Changes to a minibinder against serine acetyltransferase

The target was bacterial serine acetyltransferase.

Target sequence: MEAVEMLVRLRLRPGIGRVANAALHVLGVDFPASVRVGPGLALPHGAVGLVVHEDTVIGANVKIYQGVTIGRSDTHLTGARADGGRVVVEDDVVIGAGAVVLFRSGSTTTIGRGAVVGANAVVLRSVPPGEIWAGNPARPTRRTGPSS

Starting binder sequence: DEDDLFDFDEDDFAAVMEDLRDEFGIDSEDERKLVRRLWEALKAYSKLRRQGTRGSPEYRKALARMRAFLKEIIYEFLAVLLKKYKEKQRRAS

A model of the two together, with the target as the first chain:
């Protein structure tokens, strides 16, 4: 259990949650209270520079490395937030350091169960379960995750 | 919303201490003093962030110094939390 993971676990509590949210901000971790998070979240290296969009949904046993951005790609559009959309990170996903995972207004980008997003990858569309995606823009690699 | 993250009052402090006691067993006088230090530092940081002199080099330096000071207190507090959490895990085995 790293210190930042403790703060994320506490952020919804009625008393300490306000302190936890403020501490996360001070530490350079943008992890809004509105983000839904399943059990077992791992945030290696103190989650330095992690930015998570407020509508994000994160499943169980997800690992997100430092410097990851989960956000909206079409920020230049006015009124775009009214159209909805989000990133959904399913169970057992790993998001490598510095990766950028984006959704467009009105659309949902899903990182499928057990998928791996490579370091510094730029993900612009959903990643199928179990696949490993890398690069900018991210695309499937010839390695399809851990072998059976 | 995000601006409200730093809007602390004394009723909030009592709620924080109750929550820490219930969840972690944090209730000694030394632990209470540490949480008070964190609380006051967060309030001071919030007040500095709200000042209208943003952009000046002096303001940026003051904000950076306050953030560094606050990080030290946050890590001290987290060390206490992690120690208490690990103690609960061992007892639960």

All structures and shifts in binding described here were computed, and none was checked by experiment.

Trial 1 made F8→W/A15→V/L70→F in the starting binder, the initial baseline. F8 had rested on target R18 and A22, A15 had grazed G15, and L70 had met V26. The variant ranked worse. W8 kept the same partners, while V15 and F70 only brushed the target, so the added bulk apparently bought no useful packing.

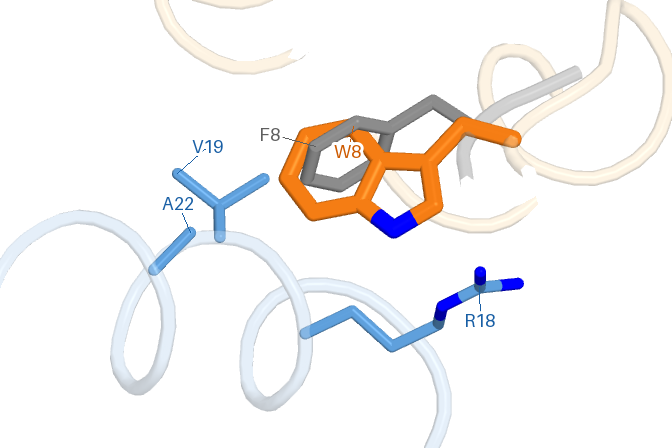
F8→W beside target R18, V19 and A22, with the old side chain gray, the new one orange and target residues blue. Dashes in these pictures mark polar contacts in a single prediction; the description keeps to bonds found in a majority of the models.

Trial 2 was V16→A/L78→A. V16, in the binder's second helix, had touched target G15, I16 and V19; L78, in the fourth, had touched A3 and L7. The modelled interaction was about unchanged. A16 reached only target I16 and A78 only A3, but binder L81 gained M6, perhaps offsetting the losses.

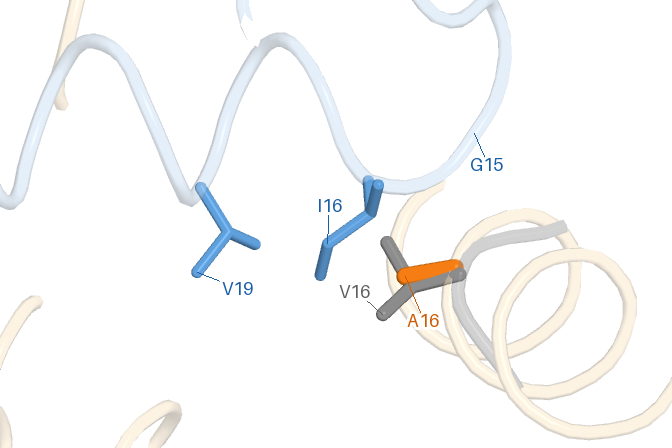
V16→A with target G15, I16 and V19.

Trial 3 introduced F8→L/L38→I. The loop residue F8 had covered target R18 and A22, and L38, in the third helix, had met V19. The pair was predicted to be harmless, though no improvement. L8 retained R18, and I38 left the interface. Binder D12 lost its salt bridge to target R18 while D22 formed one to R13, a possible compensation.

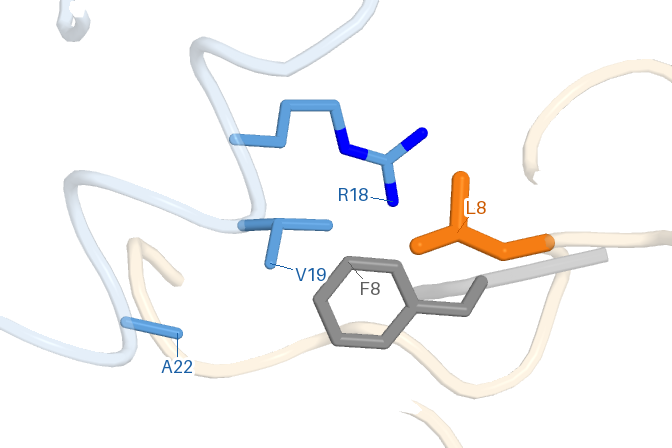
F8→L near target R18, V19 and A22.

Trial 4 combined V16→R/L20→P/L42→D, replacing residues that had lain against target G15, I16, V19 and A22. It ranked far worse, and no reliable bound arrangement emerged. Charges on this nonpolar patch or a proline disrupting the second helix could each have been responsible.

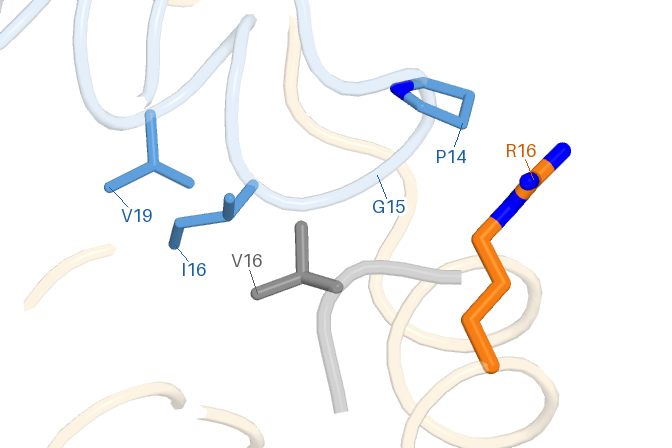
V16→R overlaid on the baseline pose, with target P14, G15, I16 and V19.

Trial 5 tested L5→V/V16→Q/I74→L. L5 had touched target N21, V16 the stretch around I16, and I74 the cluster of A23, V26 and L27. Binding was predicted to be much weaker. V5 and L74 kept their partners and Q16 still met G15 and V19, although binder E23 and Y45 lost packing on R13 and V26. A polar glutamine may have suited the patch poorly, but the contacts did not explain so large a drop.

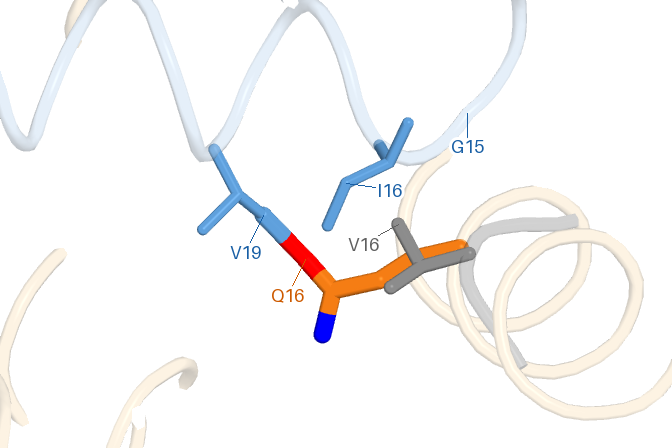
V16→Q alongside target G15, I16 and V19.

Trial 6 made E23→G/I74→S. E23 had formed a salt bridge with target R13, and I74 had nestled among A23, V26 and L27. The modelled interaction got much weaker. G23 and S74 scarcely reached the target. Losing a charge pair and hydrophobic packing together was the likely cause, and glycine may also have loosened the helix.

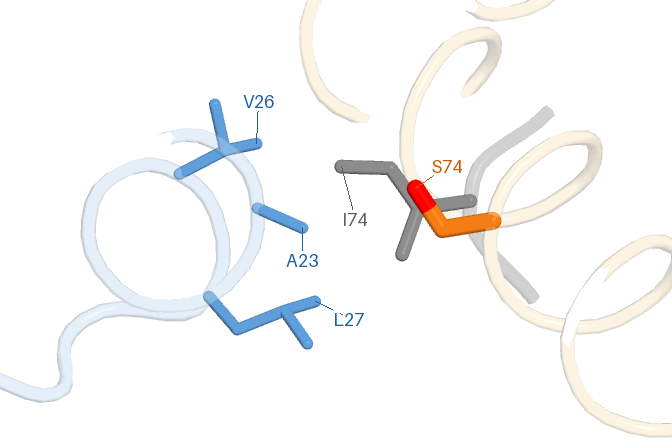
I74→S facing target A23, V26 and L27.

Trial 7 was D19→N/L70→F/F77→L. D19 had paired with target R13 and hydrogen-bonded to the I16 backbone; L70 had touched V26, and F77 had touched I16. The set was predicted to be very harmful. Neutral N19 lost both polar links, L77 lost contact, and although F70 still met V26, binder K71, I74 and Y75 lost packing on V26 or L27. Either the missing charge or the disturbed fourth helix could have mattered.

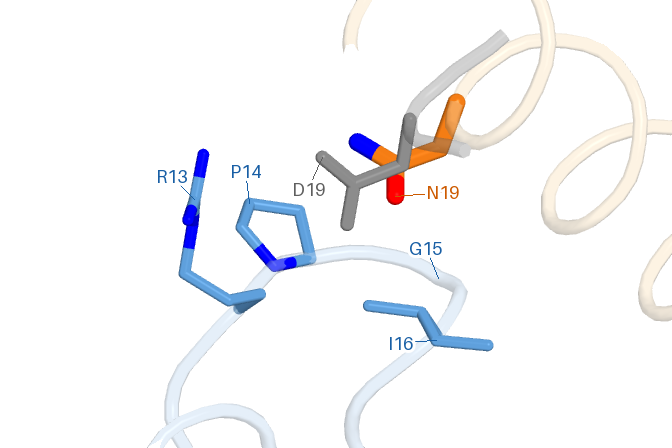
D19→N with target R13, P14, G15 and I16.

Trial 8 brought together L20→N/L42→V/K71→Y. L20 had contacted target I16, L42 had contacted V19 and A22, and K71 had lain along V26 and L27. This variant ranked far worse and had no dependable docked structure. The polar asparagine and shorter valine may have weakened the hydrophobic face, though tyrosine's part could not be separated.

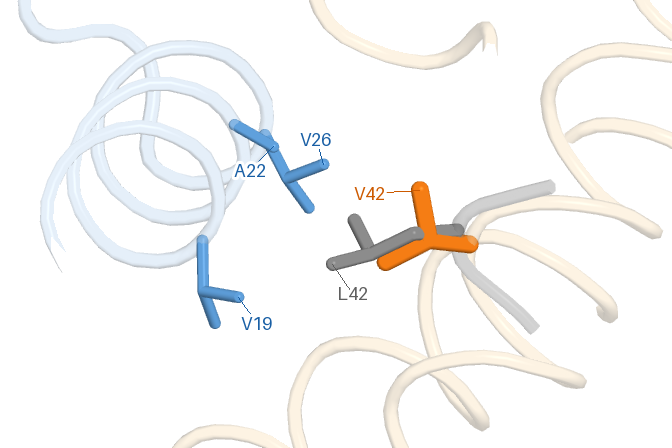
L42→V near target V19, A22 and V26.

Trial 9 made D19→E/L42→F/L82→I. D19 had engaged target R13, G15 and I16, L42 had sat on V19 and A22, and L82 on M1 and A3. The design was predicted to bind more tightly and became the baseline. E19 kept the R13 salt bridge and hydrogen-bonded to the backbones of both G15 and I16. F42 covered A22 and A23, and I82 moved to M6. The longer acid plausibly reached the backbone amides at the start of the target helix more easily, but no change was tested alone.

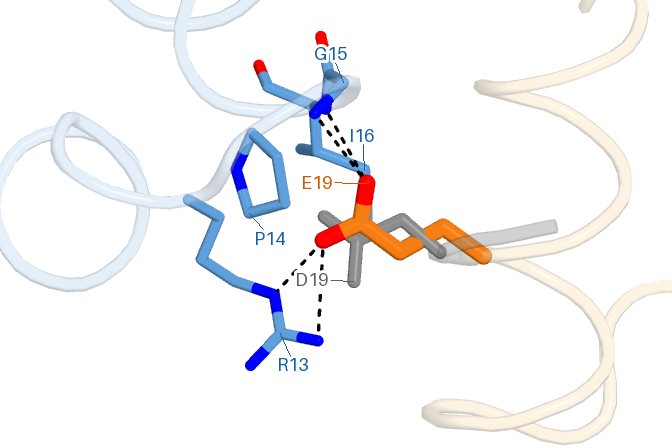
D19→E beside target R13, P14, G15 and I16.

Trial 10 applied L5→P/F8→L/V16→A to this baseline, where L5 had touched target N21 and H25, F8 had touched R18, and V16 had touched G15 and V19. The ranking hardly moved. P5 kept H25, L8 kept R18, and A16 shifted to I16. Binder F42 and L81 picked up V19 and M6, possibly balancing packing lost by E23 and Y45.

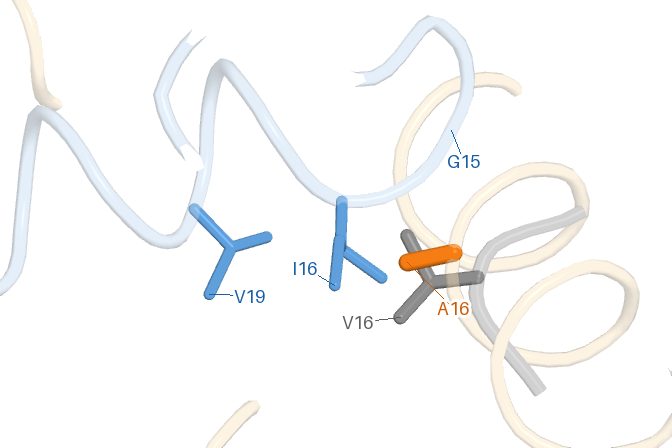
V16→A and target G15, I16 and V19.

Trial 11 was L78→F/L81→K. L78 had rested on target A3 and L7, while L81 had only skimmed M6 and L10. The variant was predicted to bind much more weakly. F78 reached L7, L10, I16 and V19, K81 made no lasting contact, and binder Y85 lost M6. The ring may have crowded the interface, or lysine may have been unwelcome beside nonpolar residues.

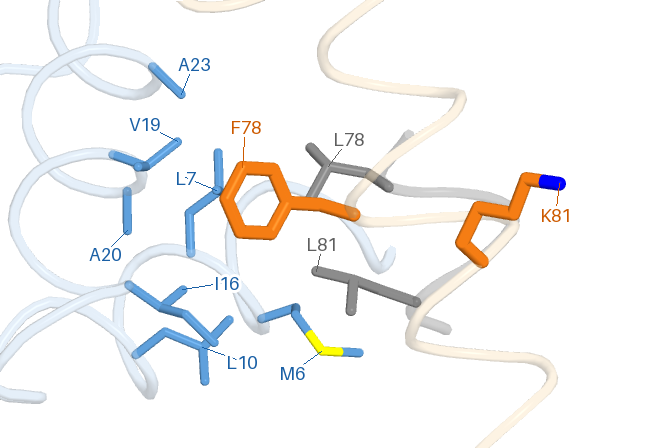
L78→F/L81→K with target M6, L7, L10, I16, V19, A20 and A23.

Trial 12 introduced E2→D/Y45→N/L70→V. E2 had been clear of the target, while Y45 and L70 had both leaned on V26. Predicted binding stayed about level. D2 remained away, N45 just grazed V26, and V70 still packed there, suggesting that the large tyrosine was dispensable.

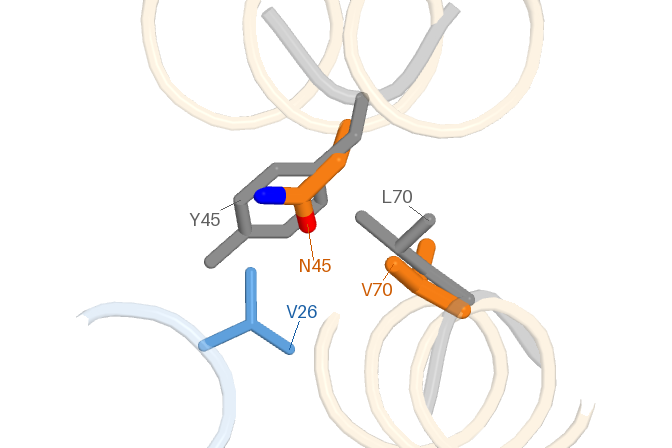
L70→V and Y45→N around target V26.

Trial 13 returned to V16→A/L78→A, now with the trial 9 changes present. V16 had met target G15 and V19, and L78 had met A3 and L7. The modelled interaction got stronger, and both alanines were carried forward. A16 touched target I16 and A78 touched A3, while binder F8, L81 and I82 gained V19, M6 and M1. Smaller side chains may have let their neighbours settle closer. Since this pair had been neutral in trial 2, its benefit seemed to depend on the surrounding residues.

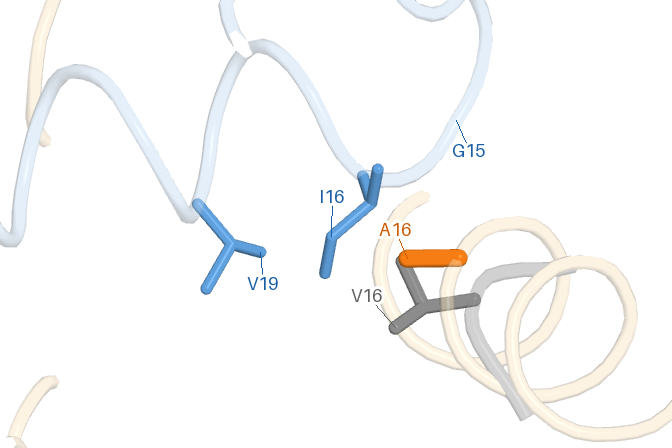
V16→A against target G15, I16 and V19.

Trial 14 made A68→E/Y85→H. A68 had been outside the interface, and Y85 had lain on target M1 and M6. The variant ranked about equally with the baseline. E68 made no stable contact, and H85 kept both methionines, so a smaller ring apparently sufficed.

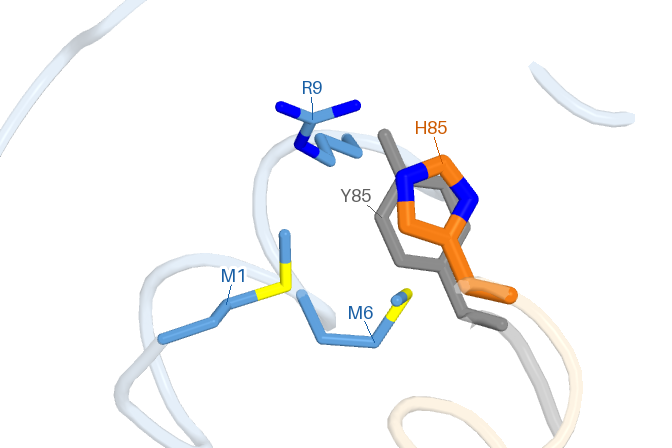
Y85→H near target M1, M6 and R9.

Trial 15 tested F8→L/F42→L/A44→E. F8 had spanned target R18, V19 and A22, F42 had covered A22 and A23, and A44 had had no steady partner. The changes were predicted to be neutral. L8 kept only R18, L42 returned to V19 and A22, and E44 stayed clear. Binder E19 lost its R13 salt bridge, while D4 gained a backbone hydrogen bond to R18 and L38 regained V19. Neither phenylalanine, nor that bridge, appeared essential here.

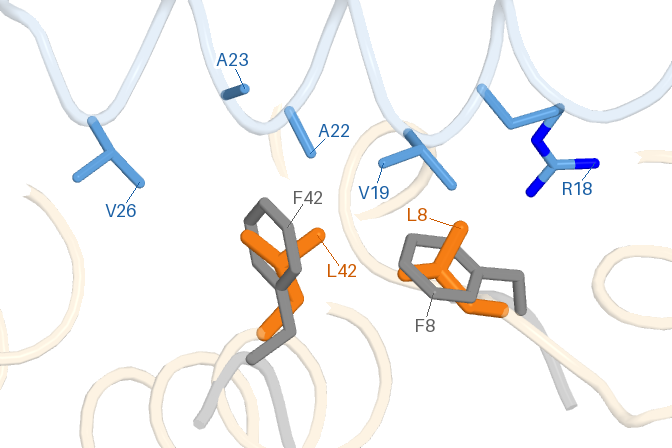
F42→L and F8→L with target R18, V19, A22, A23 and V26.

The best design was that of trial 13, which carried V16→A/D19→E/L42→F/L78→A/L82→I and ranked better than the start.

Final binder sequence: DEDDLFDFDEDDFAAAMEELRDEFGIDSEDERKLVRRLWEAFKAYSKLRRQGTRGSPEYRKALARMRAFLKEIIYEFAAVLIKKYKEKQRRAS

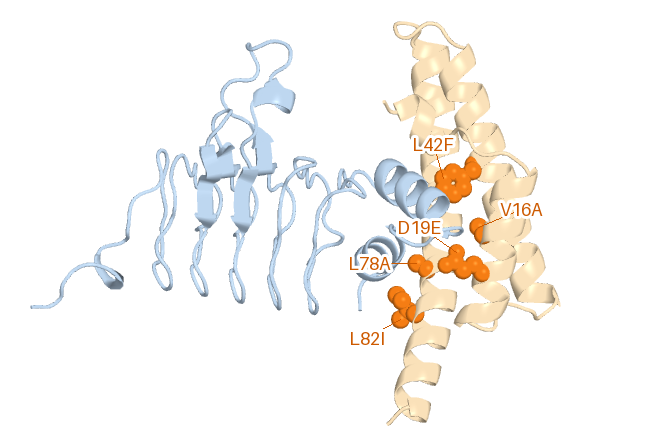
The final complex, with the target pale blue, the binder pale orange and side chains differing from the start as orange spheres.

For this target, the predictions favored a hydrophobic face edged with acids. Binder E19 and E23 paired with target R13, E19 also bonded to the G15 and I16 backbones, and D12 paired with R18. Nonpolar side chains carried the centre: L20 against target I16, phenylalanine or leucine at 42 against A22, and F6 and I74 against the surface around V26. Alanine at 16 and 78 was favored once the trial 9 changes were present, with L81, I82 and a ring at 85 covering target M6. Positions 5, 8 and 45 tolerated smaller residues.

The predictions disfavored sets that removed the acid at 19 or 23, put polar or charged residues at 16, 20, 42, 74 or 81, placed proline in the second helix, or put phenylalanine at 70 or 78. Even leucine at 74 appeared only in a much worse variant. Each of these came with other changes, so they were reasons for caution, not individually established penalties.